# Nanobody mutations against a fungal N-alpha-acetyltransferase 60

Target, N-alpha-acetyltransferase 60 from Mycenaceae: MAEKFALRPMHSHDIPAVLELHAILLPVSYSPSFFLHLLIQPTRICLIAAHEHSNRDSRPVAFISAVVHPEQRIEILTLGVLPTFRQHRLATRLVYAAIDALTGAMPATVDVFAQVSASNVPATSFYKHMGLHPSTVVIRDMFRTLPCGSRDAYIVSGRIQPPDGPDK

Starting nanobody (VHH): QVQLQESGGGLVQPGGSLRLSCAASGSSSNFYLMGWYRQDPGKGRELVALININGNTLYAGSVKGRFTISRDNAKNTVYLEMSSLKPEDTAVYYCNAEDGFSGAPGIEFWGQGTQVTVSS

Predicted starting complex, target first:
């Protein structure tokens, strides 16, 4: 079952920890200005999941950053979950929470897309389960730091409707 | 078939040092992310340290400055240098390796664990 986590917006004091998570979990380097823009720009959001654990450290264990484009198209910029917390629910919960936050929690199906390497089978499988499927658009050399596999990205896209919650 | 084997645990006095090793076998390629977790008696498994294939590291706050994670990609091995050990570092330490990028369920592997005991 799901462990105890609080989902919340990133605040400025979280940036060092969130930057460390991005650096360890993702193959692309992100500058401090990337995180500042997530705080300042109203079209962008970063949400984190904070784990309750035994030693008083409520450090972030997962994150999503996203941006809303014209016509309510949502781009997932980054998504990461520390290995021991990967039971699908944190990543899924973060996606739904980001959509709700960027659309004002309107009950609507929205267009969502993300960039993913075809070599990252876990990520492509997760997005497929969310309803995002590969398109013909290829971004060459997106993952320049990868030592092997494909350095190119595919756009995965689809429509997502966040659930309202359990049946009443 | 991938197997992770930890070694280097044992009994040590407070203030002492230990070096843990975890060798991966059965894989022809390096893992993107490797790391160490520990489990206190009566508690859940908690993160200690991570290192990715590019050498970026992340540490739990309770061990930062005392523990150092490193990896030897040629040997597909990850290490944990532990110093200034405290009784609260007593735990079973587990090695972990992951084959894909983070953010989604992936194929991950766990070792069977090695006991570290810090007592006077």

The site spans target helices around Ile24 and Phe126, a strand from Leu79 to Val81, and loops bearing Pro27, Arg86, Asn120 and Leu146. All structures and binding effects are computational predictions, not experimental measurements.

Numbering is sequential along each chain, rather than by an antibody scheme. Mutations are always in the binder, and each candidate is compared with its parent, the best design so far.

## L50Y/S102K

Leu50 lies in CDR2 and Ser102 in CDR3. The starting design has no reliable pose, so neither has known contacts. Introducing L50Y/S102K brings a predicted decline in binding. The candidate also lacks a reliable pose, leaving the decline unexplained.

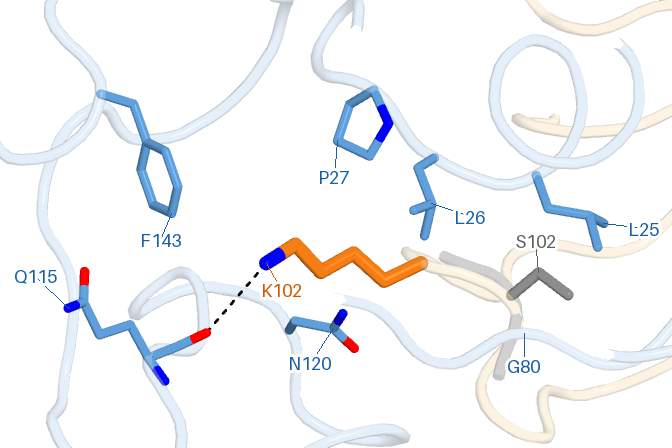
S102K, with the old side chain in gray, the new one in orange, and target residues including Leu25, Gly80 and Asn120 in blue. In every panel, a dashed line is a polar contact in that particular model; only those that persist from model to model count as bonds in the text.

## I53V/F101R

This candidate shortens Ile53 in CDR2 and puts a charge in place of Phe101 in CDR3, again with no contacts to go on. In the model, it looks like a worse binder than the parent. No dependable pose emerges to suggest why.

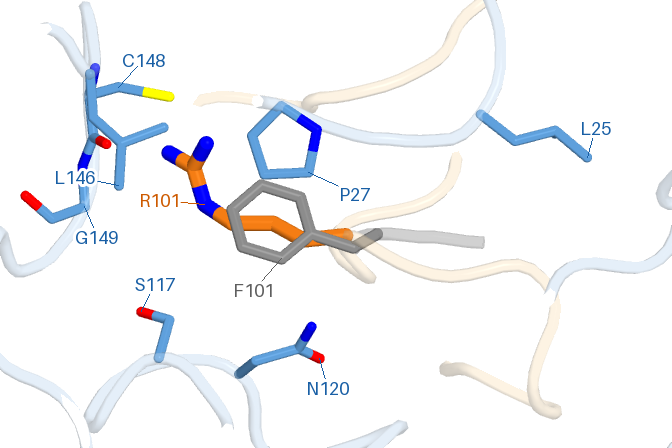
F101R with target Pro27, Asn120 and Leu146.

## A104V

Ala104 in CDR3, whose contacts are also unknown, gains a branched side chain. Set against the parent, A104V is a stronger predicted binder, and it becomes the new parent. A pose now resolves, with Val104 against target Leu79, Ala123 and Phe126. The added nonpolar bulk probably anchors the loop in this hydrophobic pocket.

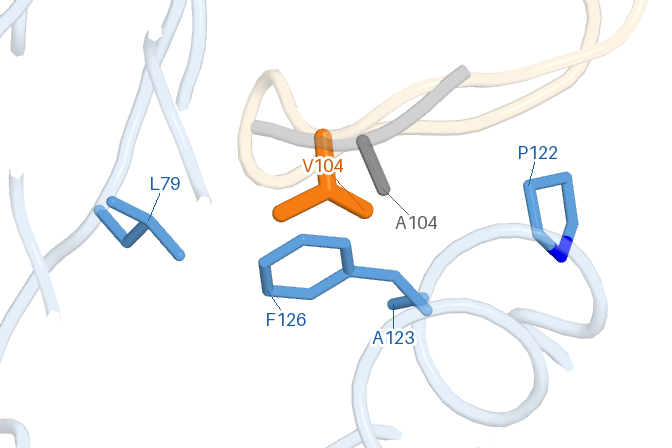
A104V with target Leu79, Ala123 and Phe126.

## L50V/I53M/F101H/E108M

In CDR2, Leu50 rests on target Ile24, and Ile53 on target Pro147. In CDR3, Phe101 meets target Pro27, Ser117, Asn120 and Leu146, while Glu108 grazes target Pro83, Thr84 and Arg86. Together the mutations bring a large decline in predicted binding. The pose becomes uncertain, perhaps because several packing contacts are disturbed at once.

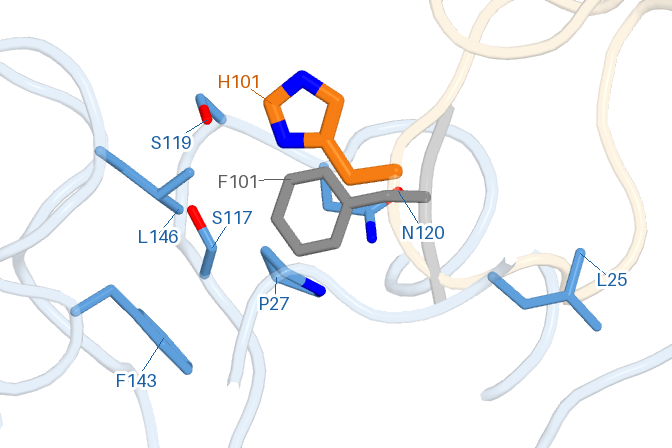
F101H with target Pro27, Ser117, Asn120 and Leu146.

## G100F/G103Y

Two CDR3 glycines become aromatic. Gly100 skims target Asn120 and Pro122, and the Gly103 backbone hydrogen-bonds to target Val81 and Arg86. The variant looks like a better binder in the prediction, and both mutations carry forward.

Phe100 only brushes target Asn120, but Tyr103 settles among target Leu79, Gly80, Ala91, Ala123, Phe126 and Tyr127, taking over Leu79 and Ala123 from binder Val104. Binder Pro105 gains packing on target Arg86 and Gln87, while binder Tyr37 loses a hydrogen bond to target Thr84. The ring plausibly fills the pocket more completely than valine, although its effect is not isolated.

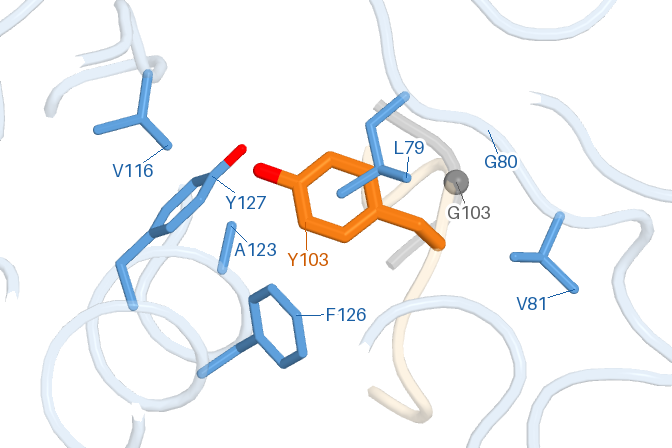
G103Y with target Leu79, Ala123, Phe126 and Tyr127.

## L50V/N54F/L58V/F101L

In CDR2, Leu50 and Leu58 cover target Ile24, Leu58 also reaches target Glu20, and Asn54 grazes target Thr145. Phe101 now lightly contacts target Arg86 and Asn120. Against the parent, this candidate is a far weaker predicted binder. It has no reliable pose. Shortening both leucines may uncover target Ile24, but any of the mutations could contribute.

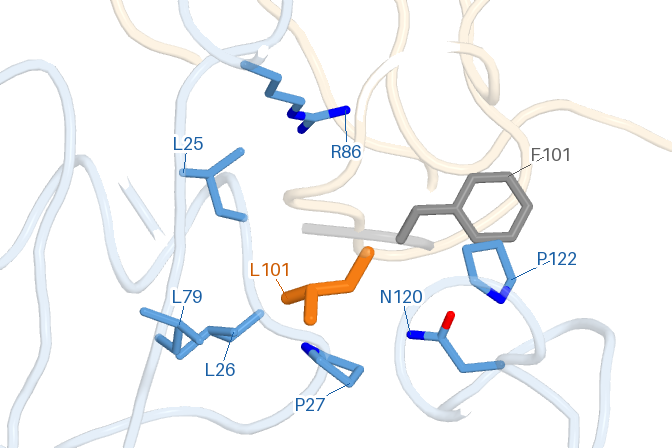
F101L with target Leu25, Arg86 and Asn120.

## F101H

Phe101, with its marginal contacts to target Arg86 and Asn120, is now changed alone. Introducing histidine gives essentially no shift in predicted binding, and the parent stays. His101 lies against target Leu25, Gly80 and Val81, and hydrogen-bonds to target Arg86 and, through backbone, Asn120. The cost of burying a polar ring may offset these new bonds.

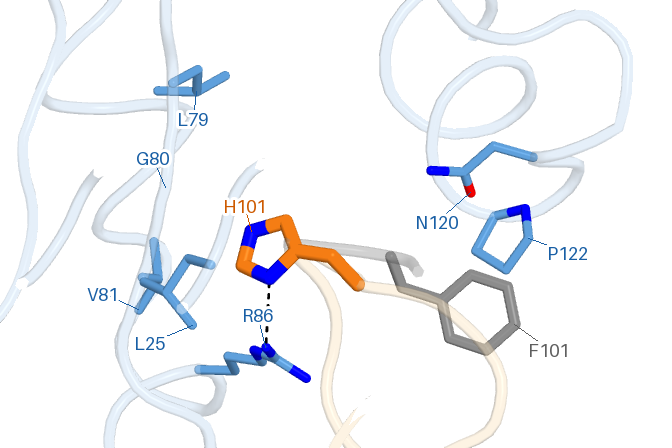
F101H with target Leu25, Val81, Arg86 and Asn120.

## N54Q/V104E

Asn54 sits at the edge of target Thr145, and Val104 leans on target Phe126. The variant looks like a better binder computationally and becomes the parent. Gln54 hydrogen-bonds to the backbone of target Pro27, probably thanks to its longer reach. Glu104 keeps the contact with target Phe126, suggesting that this position tolerates charge once Tyr103 occupies the pocket.

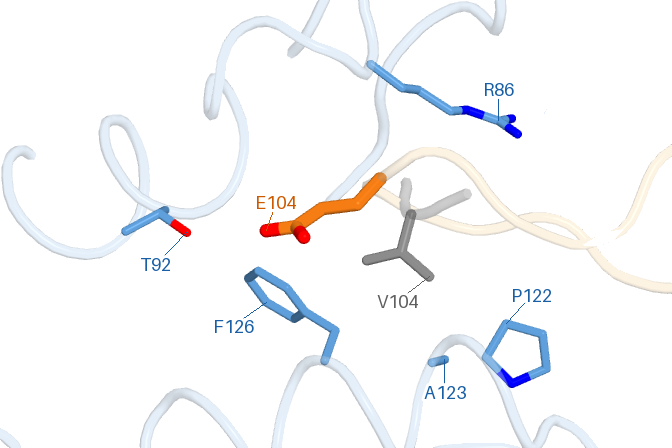
V104E with target Arg86, Ala123 and Phe126.

## S102I/E104A

Ser102 has a backbone hydrogen bond to target Arg86, and Glu104 rests on target Phe126. Set against the parent, the variant is a weaker predicted binder. Ile102 instead contacts target Leu26 and pairs with the backbone of target Val81, while Ala104 merely grazes target Arg86. A shifted loop or the lost Phe126 contact could be responsible.

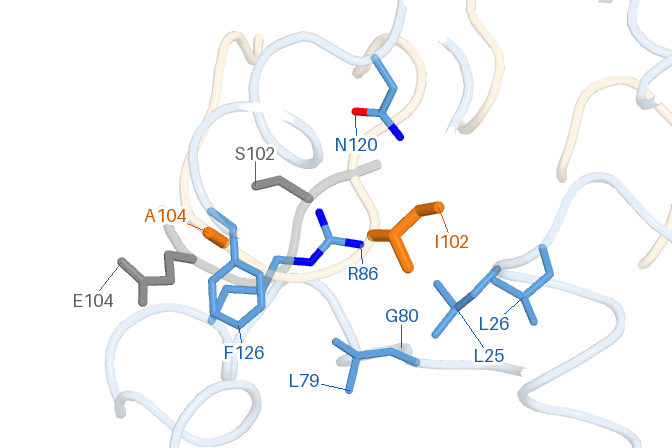
S102I/E104A with target Leu26, Arg86 and Phe126.

## E98I/F101S

Glu98 in CDR3 forms a salt bridge with target Arg86. In this parent, Phe101 covers target Leu26 and Pro27 and has a backbone hydrogen bond to target Asn120. Introducing both mutations lowers predicted binding.

Ile98 contacts target Pro83, and Ser101 has only a backbone hydrogen bond to target Arg86. Binder Asn56 also leaves target Ile24, and binder Phe100 leaves target Ser119. The replacements apparently fail to compensate for a lost charge pair and aromatic ring.

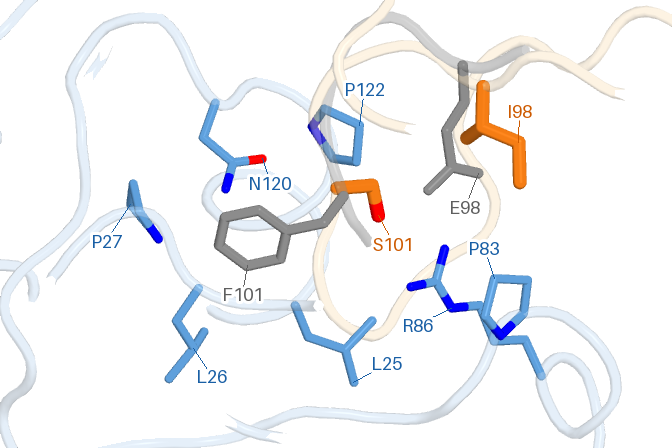
E98I/F101S with target Leu26, Pro27, Pro83 and Arg86.

## N52W/F101S

Asn52 in CDR2 lies against target Ile24 and hydrogen-bonds to the backbone of target Ala23 and Ile24. Phe101 again covers target Leu26 and Pro27. The modelled variant looks like a much worse binder than the parent. Its pose is unresolved. Tryptophan is probably too bulky to reproduce the asparagine's bonds, and losing the Phe101 ring may add to the cost.

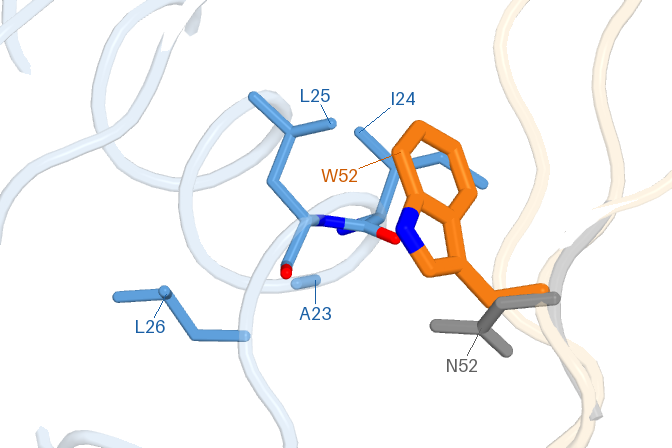
N52W laid onto the parent's pose, with target Ala23, Ile24 and Leu25.

## N30T/L50F/I51K/P105G

Asn30 in CDR1 has no stable contact. Leu50 meets target Ile24 and Pro83, Ile51 skims target Ile24, and Pro105 rests on target Arg86 and Gln87. Relative to the parent, the candidate is a weaker predicted binder.

Phe50 and Lys51 keep the old contacts, Thr30 brushes target Cys148, and Gly105 only grazes target Arg86. Gains elsewhere, including a salt bridge from binder Lys64 to target Glu20, come with lost packing at binder Asn56 and Phe100. Exchanging rigid proline for glycine may loosen CDR3.

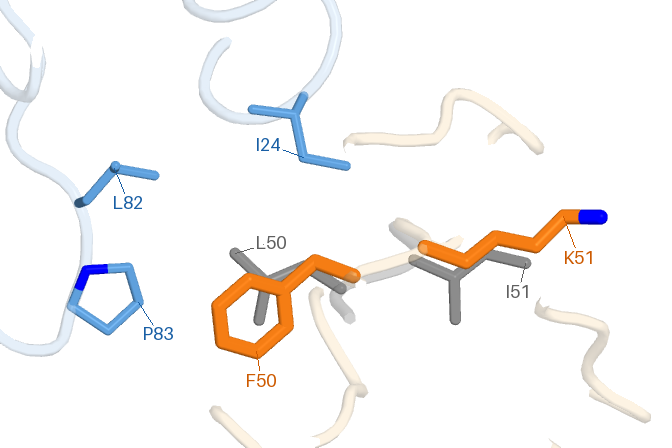
L50F/I51K with target Ile24, Leu82 and Pro83.

## Y32I/N52L/F100Y/Y103E

Tyr32 in CDR1 hydrogen-bonds to the backbone of target Leu25 and Leu26 and contacts target Leu146. Asn52 bonds to the backbone of target Ala23 and Ile24, Phe100 lies on target Ser119, Asn120 and Pro122, and Tyr103 fills the pocket. Introducing these mutations causes a steep predicted decline in binding. No reliable pose remains. A carboxylate in the hydrophobic pocket and the loss of Asn52's bonds are both plausible causes.

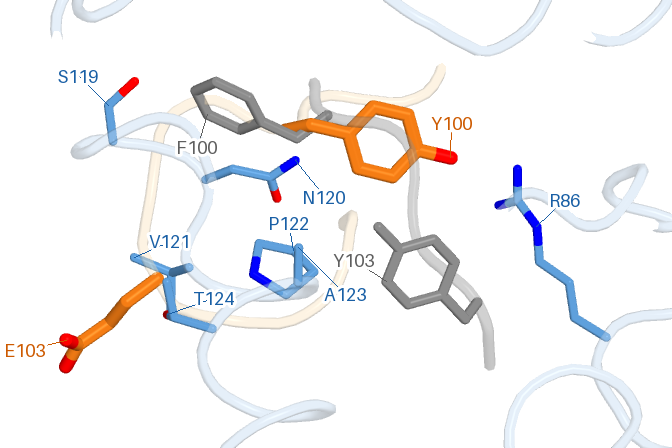
F100Y/Y103E laid onto the parent's pose, with target Arg86, Asn120, Pro122 and Ala123.

## N30S/Y32F/S102V/I107Q

Asn30 and CDR3's Ile107 have no lasting contacts. Tyr32 bonds to the backbone of target Leu25 and Leu26, and Ser102 has its backbone bond to target Arg86. The variant looks like a better binder in the model, and all four mutations carry forward.

Phe32 gives up the hydrogen bonds but lies against target Leu25, Leu26, Pro27 and Leu146. Val102 keeps the backbone bond and adds packing on target Arg86 and Pro122. Gln107 also reaches target Pro122, while Ser30 stays clear. Binder Tyr103 gains a hydrogen bond to target Tyr127, and binder Asn56 trades packing on target Ile24 for a bond to the target Ala23 backbone. Broader nonpolar contact probably helps, but no single mutation can be credited.

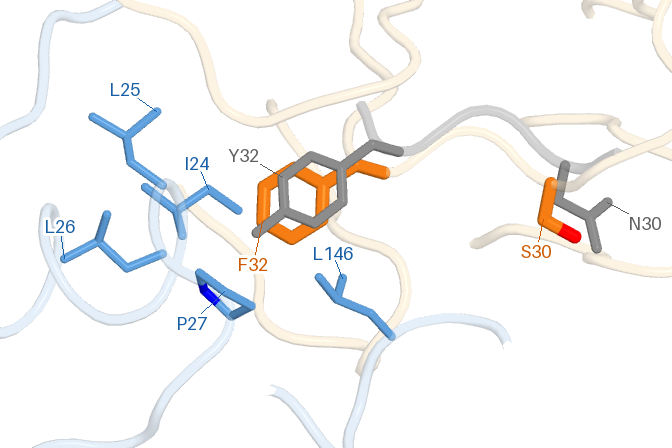
N30S/Y32F with target Leu25, Leu26, Pro27 and Leu146.

## Y103T/E104K

Tyr103 fills the pocket and bonds to target Tyr127, with Glu104 alongside on target Phe126. Set against the parent, this variant is a far weaker predicted binder. Thr103 only brushes target Arg86, Lys104 finds no stable partner, and the neighboring Phe100 and Val102 lose some of their contacts. Threonine seems too small for the pocket, though the charge reversal may also matter.

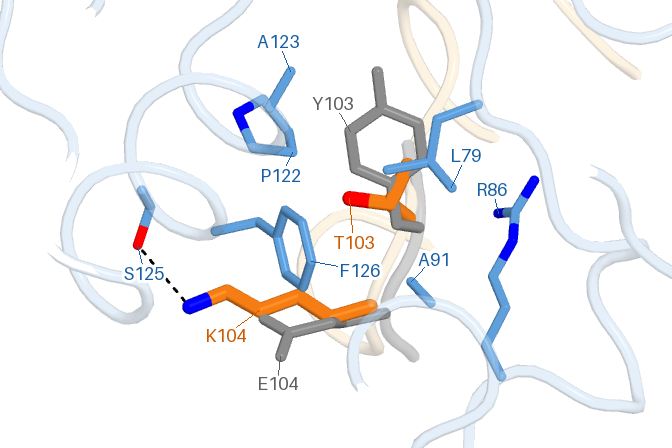
Y103T/E104K with target Leu79, Arg86, Ala123 and Phe126.

## F101H

Phe101 here covers target Leu26 and Pro27 and keeps its backbone bond to target Asn120. Introducing histidine leaves predicted binding about unchanged, so phenylalanine stays. His101 again turns toward target Leu25, Gly80 and Val81, adding hydrogen bonds to target Arg86 and the Val81 backbone. Binder Tyr37 gains target Pro83, but Phe100 loses target Pro122 and Tyr103 loses its bond to target Tyr127. The gains and losses appear to cancel.

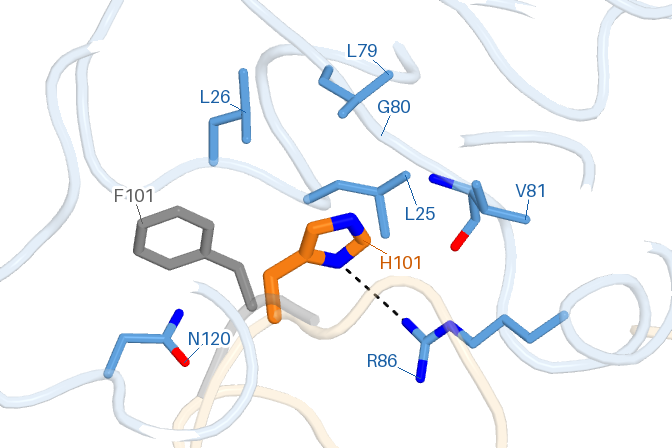
F101H with target Leu25, Gly80, Val81 and Arg86.

## F100G/Y103G

This candidate restores both glycines, removing Phe100 from target Ser119, Asn120 and Pro122, and Tyr103 from the pocket. It looks like a far worse binder than the parent in the prediction. Both glycines make only glancing contacts, and binder Val102 and Pro105 lose packing. Binder Glu104 picks up target Arg89 and Ala91, apparently to little benefit. The reversal supports the importance of the aromatic pair without separating its members.

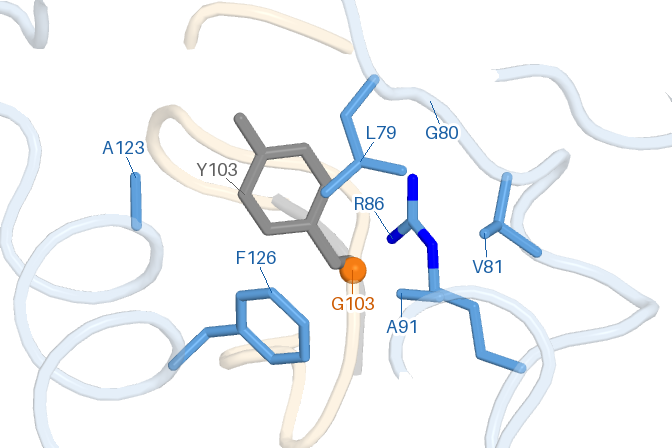
Y103G with target Leu79, Ala91, Ala123 and Phe126.

## The resulting design

The best design is the N30S/Y32F/S102V/I107Q candidate, which differs from the start by N30S/Y32F/N54Q/G100F/S102V/G103Y/A104E/I107Q. It has a confidently modelled interface and is predicted to bind far better than the start.

Final sequence: QVQLQESGGGLVQPGGSLRLSCAASGSSSSFFLMGWYRQDPGKGRELVALINIQGNTLYAGSVKGRFTISRDNAKNTVYLEMSSLKPEDTAVYYCNAEDFFVYEPGQEFWGQGTQVTVSS

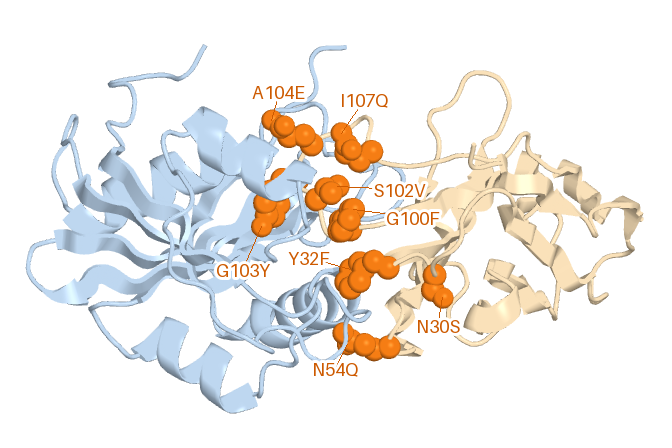
The final complex, with the target in pale blue, the binder in pale orange, and side chains that differ from the start as orange spheres.

## What the predictions favor

The predictions favor a CDR3 that places a large aromatic side chain, Tyr103, in the pocket formed by target Leu79, Ala123, Phe126 and Tyr127. Binder Phe100 and Val102 flank target Pro122, while binder Glu98 and Pro105 engage target Arg86 through charge and packing. Binder position 101 accepts phenylalanine or histidine, and position 104 suits a side chain that reaches target Phe126.

Outside CDR3, the favored design sets Phe32 on the target's nonpolar Leu25–Pro27 stretch and uses Leu50 and Leu58 to cover target Ile24. Amide side chains at binder positions 52, 54 and 56 bond to the nearby target backbone.

The mutations to avoid are small or charged residues at binder position 103, hydrophobic replacements for Asn52, valine at 50, serine at 101, and loss of Glu98 or Pro105. Each appears only alongside other mutations, so its individual cost remains an inference.